# Side-chain choices in a minibinder for a response regulator receiver

The target is a response regulator receiver from Cellulophaga.

Target sequence: MNIKSIILVDDDESTNFINSVFIKKLDIDVDVYKALNGEEALQILEESLEDSDFFPCLLTLDINMPVMNGWAFLERYKKLTTTIKDNCVIVMTTVSEDDKDLIRATDNEDVKEFFQKPMSDEKFSALLNKYFI

Starting binder sequence: PDWRRRGNRTDEEIIEMPLRHAVNLALAYEDHKARMAARGQLDQLPNDPEARYMLWSIDMLGRRAHDATGGDPERMAEWRRRFRRRLRRRLRAR

A model of the two together, with the target as the first chain:
Amino acid sequence: MNIKSIILVDDDESTNFINSVFIKKLDIDVDVYKALNGEEALQILEESLEDSDFFPCLLTLDINMPVMNGWAFLERYKKLTTTIKDNCVIVMTTVSEDDKDLIRATDNEDVKEFFQKPMSDEKFSALLNKYFI
Amino acid sequence: PDWRRRGNRTDEEIIEMPLRHAVNLALAYEDHKARMAARGQLDQLPNDPEARYMLWSIDMLGRRAHDATGGDPERMAEWRRRFRRRLRRRLRAR
């Protein structure tokens, strides 16, 4: 599996905890990072440039967050260096059933997939096999 | 050890972390319910995606605690008692 890091971005600490348990069940050699908003996620990505073992990475991104929501994060992410953008896979997640969010995510070049919550160890496994083999 | 399920001290950390998250989610659920009631939307609560996800998450944390105790009925009863006690205390403090 060609992946070094997973960044879980969700303002719900319980969701980040539950997802880290799902990832641990996969028994893979990957570092898991947690961010409670888009600003923390950007900080993790920018600091990663000094760590040769950080990339490739998967970032799971919740839409609705305080401080900096998922869409605001993507506007900032679009301006990041290609070193980050070429080595990170972004997947958006939401509880919402609103088709407008699906259309918007589909139109964003940086978003690879859009999932309705909840995640699962099966969904994480499928993402890893699709994008990091 | 962090969230691993080995050893007594590790088991206590694994049990305690789901408990803290479950209590925080139950409080968030009550806040969300109160906001919906204020908007006249309480009848929509059973089908509200956010509320359903909160309840699913609380259930998942209980299942995590069940796994950590090996399904021991006395340990699970204690976990549930601690959950109810902390939730009642936190609700009264509001």

None of these binders has been made or assayed, so every structure and every effect on binding is a prediction.

## Helix 3 near the target's V95 and I18

What happens when the binder's helix 3 changes from P to I at position 49?

Predicted affinity decreases sharply. P49 only grazes the target's V95, yet with I49 the binder cannot be placed reliably. So light a contact does not explain the loss; proline may matter for its compact size or its effect on the backbone.

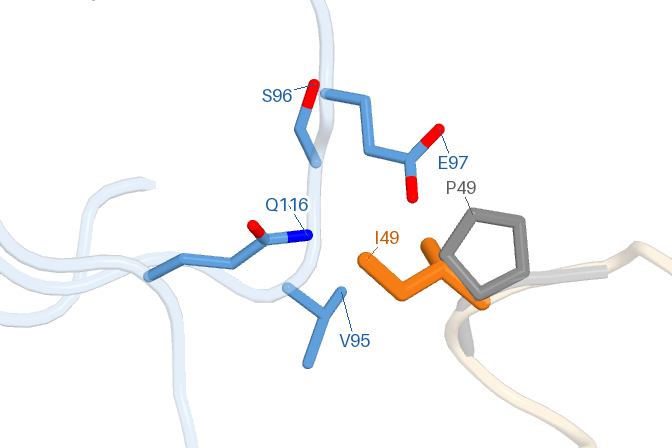
P to I at position 49 near the target's V95 and E97, with the old side chain gray, the new one orange and target residues blue. Each close-up shows one of several predicted models, with close polar atoms joined by dashes; some don't hold up in repeat predictions, and the text doesn't count them.

How does S to T at position 57, further along that helix, compare with the start?

It comes out far behind in the prediction. S57 brushes the target's I18, and the variant has no dependable binding position. Threonine adds just a methyl group, but its branching may crowd this spot or strain the helix.

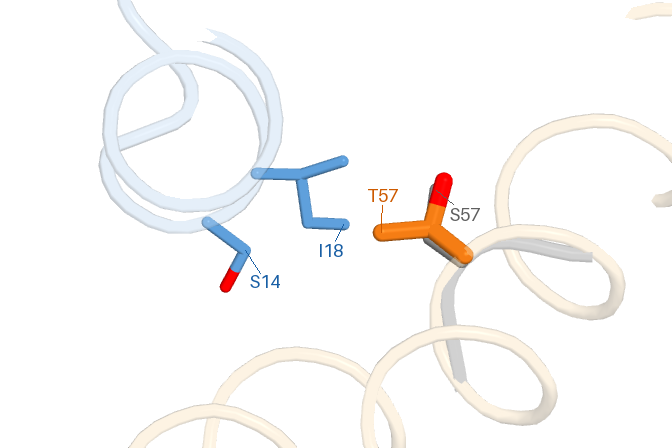
S to T at position 57, beside the target's S14 and I18.

What about exchanging aromatic rings next door, W to Y at position 56?

This variant is far inferior by the score, and the start remains the best design so far. W56 lies against the target's I18, F22 and P118, whereas the complex with Y56 is uncertain. A smaller ring with a polar hydroxyl probably covers this nonpolar patch less well.

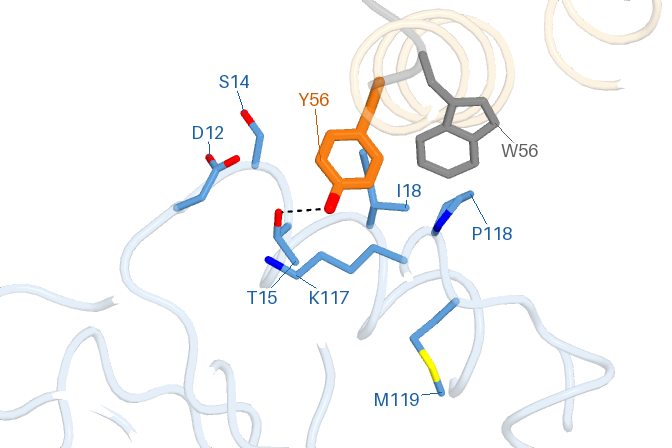
W to Y at position 56, with target residues including I18, K117 and P118.

## The N-terminal loop and helix 3

What follows from reversing a charge in the binder's N-terminal loop, R to E at position 9?

Predicted affinity increases, and E9 is carried forward. R9 has no lasting contact with the target, while E9 rests against the target's K24 and forms a salt bridge with it. Offering that lysine an opposite charge is the likely benefit.

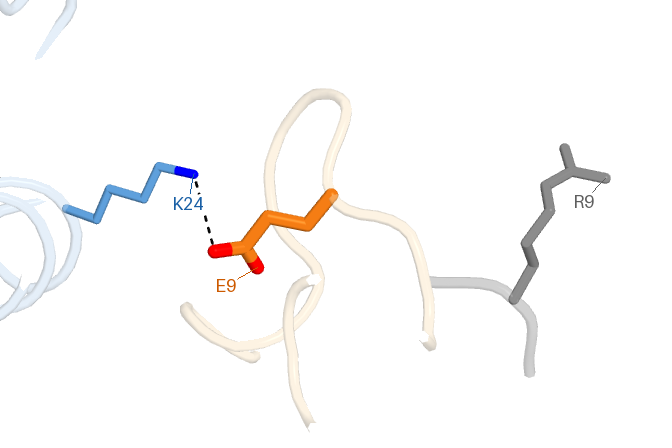
R to E at position 9, with the target's K24.

With E9 in place, what does R to S at position 5 do in the same loop?

It comes out about level with the best design so far and is not kept. R5 has no regular partner, but the backbone of S5 hydrogen-bonds to that of the target's V32, in a strand. The binder's W3 also meets the target's E40 and I44, and its R4 meets the target's D31. These added contacts bring no clear predicted gain.

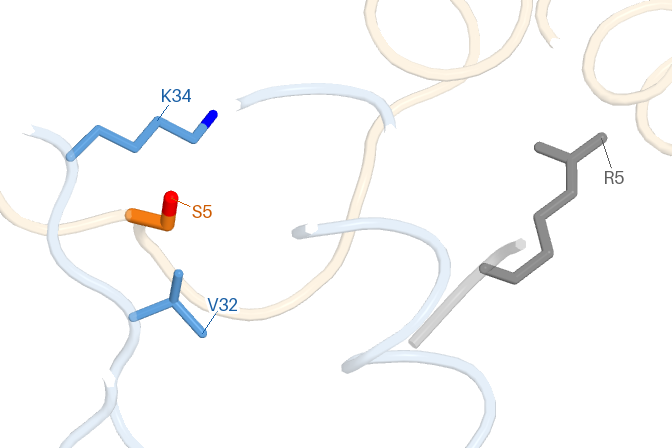
R to S at position 5, near the target's V32 and K34.

Back in helix 3, how does P to W at position 49 fare?

It falls far behind in the prediction. The light touch of P49 on the target's V95 gives way to a complex that cannot be modelled with confidence. Both isoleucine and tryptophan fare poorly here, suggesting that proline's shape matters more than added nonpolar bulk.

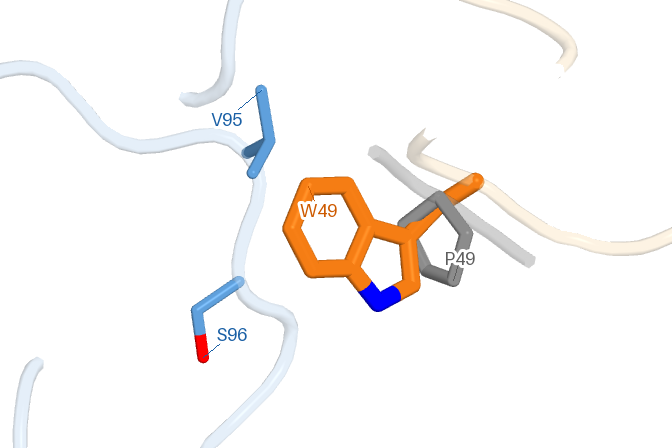
P to W at position 49, beside the target's V95 and S96.

What is the effect of E to K at position 9 in the loop?

Predicted affinity decreases greatly. The salt bridge to the target's K24 disappears, K9 finds no stable partner, and the binder shifts on the target. Both positive residues tried here trail glutamate, which fits repulsion from the target's lysine.

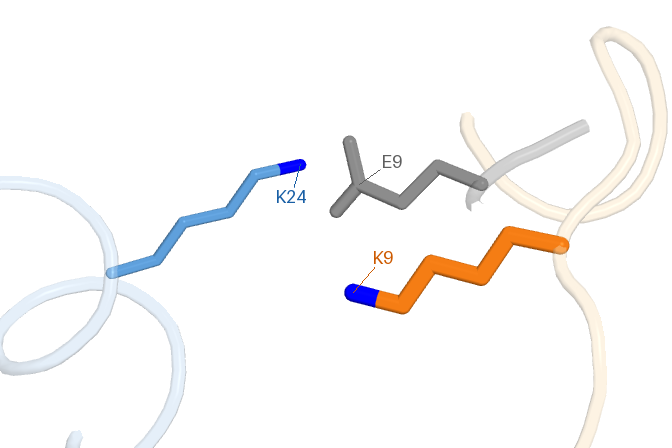
E to K at position 9, with the target's K24.

How does the design respond to R to I at position 64 in helix 3?

The variant is far superior by the score and becomes the best design so far. R64 lies against only the target's V21, whereas I64 reaches F17 and I18 too. Isoleucine plausibly suits this hydrophobic helix face better than a long, charged side chain does. The binder's D67 also gains a salt bridge with the target's K25.

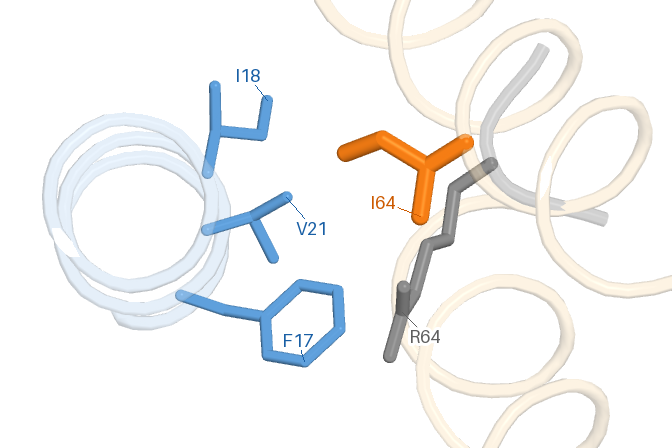
R to I at position 64, with the target's F17, I18 and V21.

What does R to S at position 5 do now that both E9 and I64 are present?

Predicted affinity is again essentially unchanged, so R5 stays. Unlike R5, S5 makes a backbone hydrogen bond with the target's V32. The binder's W3 adds another with the target's K34 and touches its E40, while the binder's R4 meets the target's D31. The contacts leave the flat result unexplained.

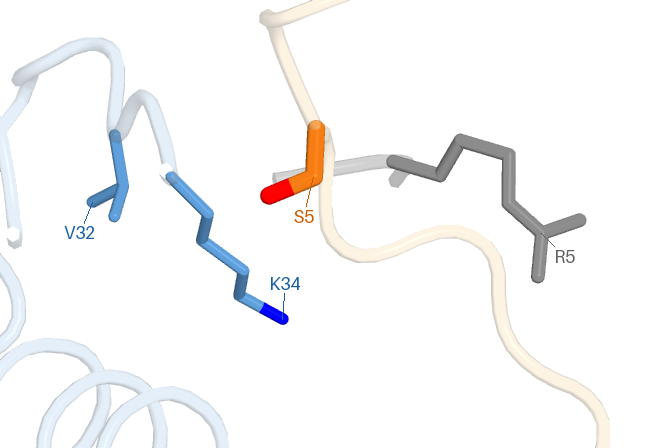
R to S at position 5, alongside the target's V32 and K34.

## Helix 1 together with the loop and helix 3

What results from combining R to E at position 4, H to L at position 21 and E to L at position 50?

The variant roughly ties by the score and is set aside. In the loop, E4 loses the faint contacts of R4 with the target's D31 and V32. In helix 1, L21 covers the target's E13, S14 and F17 as histidine does, and in helix 3, L50 keeps glutamate's contact with the target's V95. This preserved packing may explain the tie, although the binder's D67 loses its salt bridge.

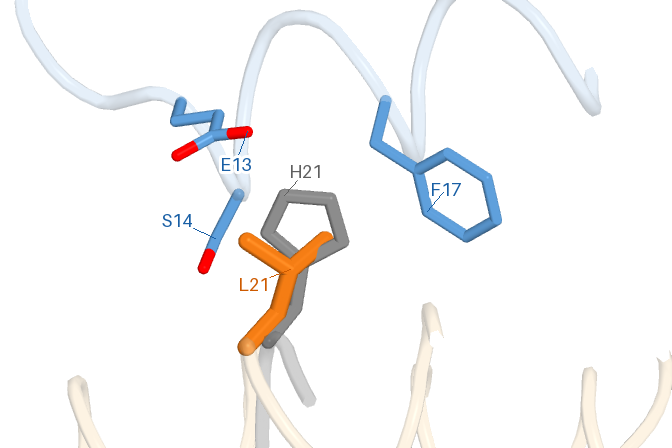
H to L at position 21, with the target's E13, S14 and F17.

How do R to K at position 4, E to F at position 50 and L to V at position 61 fare together?

They come out about even in the prediction and are not retained. K4 gives up arginine's light contacts, and F50 still rests on the target's V95. In helix 3, L61 spans the target's F17 and I18, but the shorter V61 reaches only I18. The binder's E9 and D67 both lose their salt bridges, so either these are dispensable here or something compensates.

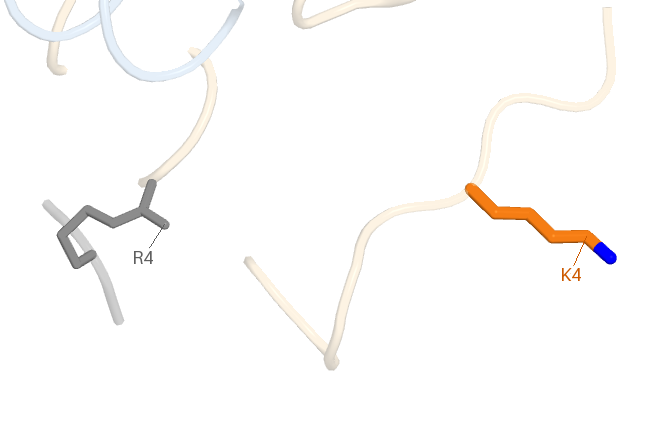
R to K at position 4, with no target residue close enough to be drawn.

What does a single loop change, W to R at position 3, do?

Predicted affinity hardly moves, and W3 stays. In the best design so far W3 has no consistent contact, and R3 merely skims the target's D31, so there seems little to lose or gain.

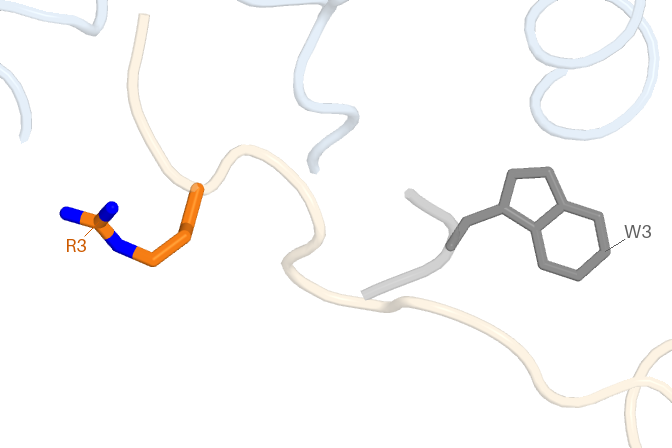
W to R at position 3, with no target residue near enough to show.

Where do R to E at position 4, P to D at position 18 and I to V at position 64 leave the design?

It is about equal by the score, and the changes are not adopted. E4 grazes the target's Y33 instead of D31 and V32. In helix 1, D18 touches the target's F17 as proline does. V64 holds the target's F17 and V21 but loses I18. Meanwhile the target's K24 trades its salt bridge with the binder's E9 for contact with the binder's I14. Small gains and losses may cancel.

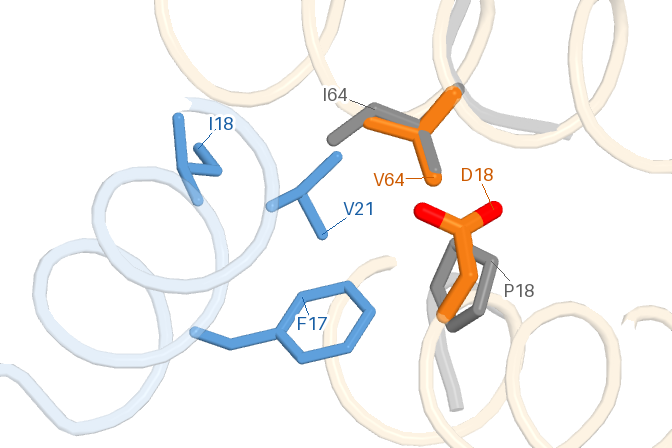
I to V at position 64 and P to D at position 18, with the target's F17, I18 and V21.

What happens with E to Y at position 9, H to Q at position 21 and L to Y at position 61?

This combination comes out far behind in the prediction. Y9 leaves the target's K24 for F17, and Q21 retains only a trace of histidine's contacts, at the target's S14. Y61 keeps the target's F17 and I18 and adds a hydrogen bond to S14. However, the binder's P18 and I64 lose the target's F17 and I18 respectively, and its D67 loses its salt bridge. Two new rings may crowd the hydrophobic face, though no single change can be blamed.

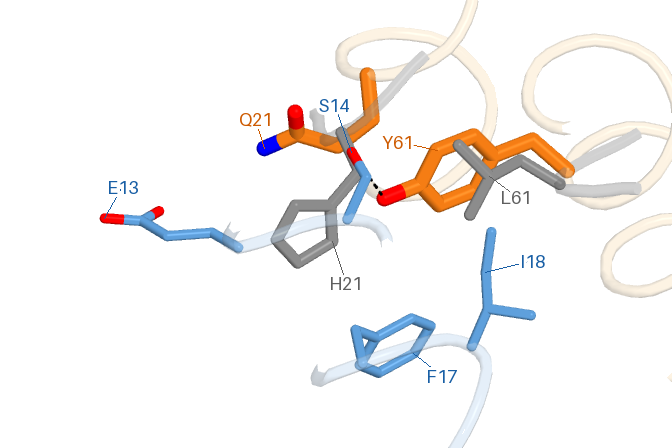
L to Y at position 61 and H to Q at position 21, with the target's E13, S14, F17 and I18.

How does R to S at position 5 fare alongside P to A at position 18 and E to Q at position 50?

The variant comes out ahead in the prediction, and all three changes are carried forward. S5 nestles against the target's V32 with a backbone hydrogen bond that R5 lacks. The binder's W3 bonds to the backbone of the target's K34 and touches its E40 and Q43. A18 keeps the target's F17, Q50 eases away from the target's V95, and the binder's E9 and D67 lose their salt bridges. S5 alone is neutral, so the gain presumably involves the other changes, whose shares cannot be separated.

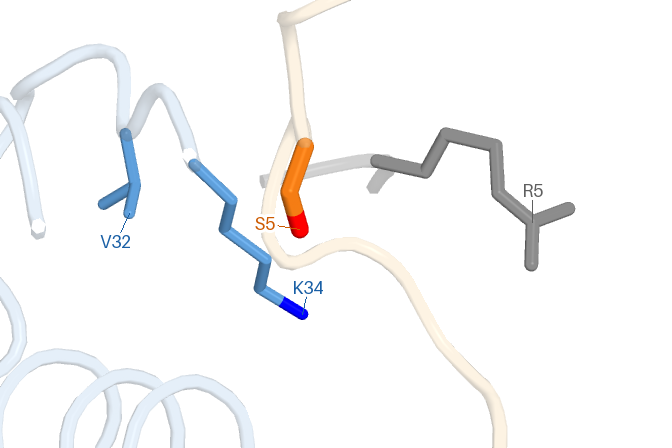
R to S at position 5, next to the target's V32 and K34.

From there, what does A to M at position 18 do in helix 1?

Predicted affinity decreases. Both side chains touch the target's F17, but with M18 the target's K24 loses its backbone hydrogen bond with the binder's E9 and its contact with the binder's I14. New contacts from the binder's W3, P49 and Q50 to the target's E47, E97 and V95 do not make up for it. The longer side chain may nudge the binder away from the target's K24.

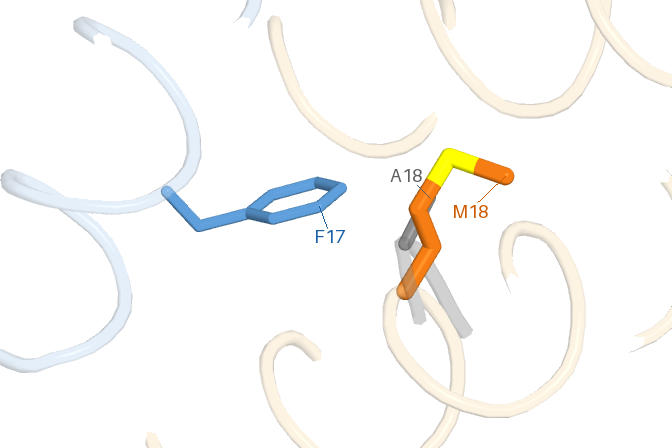
A to M at position 18, with the target's F17.

What comes of E to W at position 9, H to R at position 21 and Y to M at position 53?

The variant is inferior by the score. W9 gives up the backbone hydrogen bond to the target's K24 and lies on its F17 and S20. R21 keeps the target's F17, loses E13 and S14, and brings positive charge near the target's K34. In helix 3, M53 retains the target's K117 and P118 but lacks tyrosine's hydrogen bond to T15 and contact with V95. The binder's A18 and I64 also part from the target's F17. Any of these could contribute.

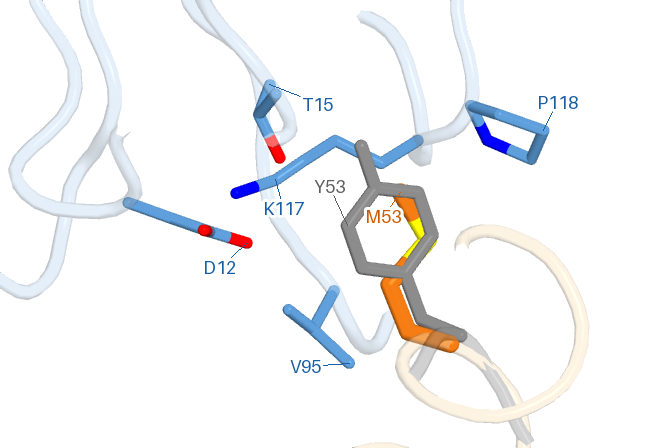
Y to M at position 53, with target residues including T15, V95, K117 and P118.

## The whole interface

The best design overall carries S5, E9, A18, Q50 and I64. It is far superior to the start by the score, and its interface is predicted with confidence.

Its sequence: PDWRSRGNETDEEIIEMALRHAVNLALAYEDHKARMAARGQLDQLPNDPQARYMLWSIDMLGRIAHDATGGDPERMAEWRRRFRRRLRRRLRAR

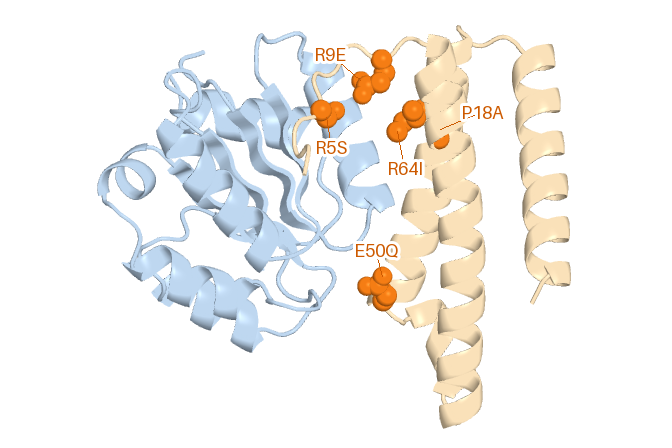
The final complex, with the target pale blue, the binder pale orange and the side chains that differ from the start as orange spheres.

The predictions favor nonpolar cover for the target's F17, I18, V21 and F22, supplied by the binder's W56, M60, L61 and I64, with M17, A18 and H21 also meeting the target's F17. Isoleucine in place of arginine at position 64 gives the clearest single gain. Beside this patch, the binder's Y53 offers a ring to the target's V95, K117 and P118 and a hydrogen bond to its T15.

In the binder's loop, the predictions favor glutamate over a positive residue at position 9, near the target's K24, even though the salt bridge itself does not persist. Binder positions 3 and 5 pair with the target's strand through their backbones, which alone brings no clear gain.

The predictions argue for keeping the binder's P49, S57 and W56, and against methionine at position 18. Aromatics at 9, glutamine or arginine at 21, methionine at 53 and tyrosine at 61 are suspect, but only on the evidence of combined changes.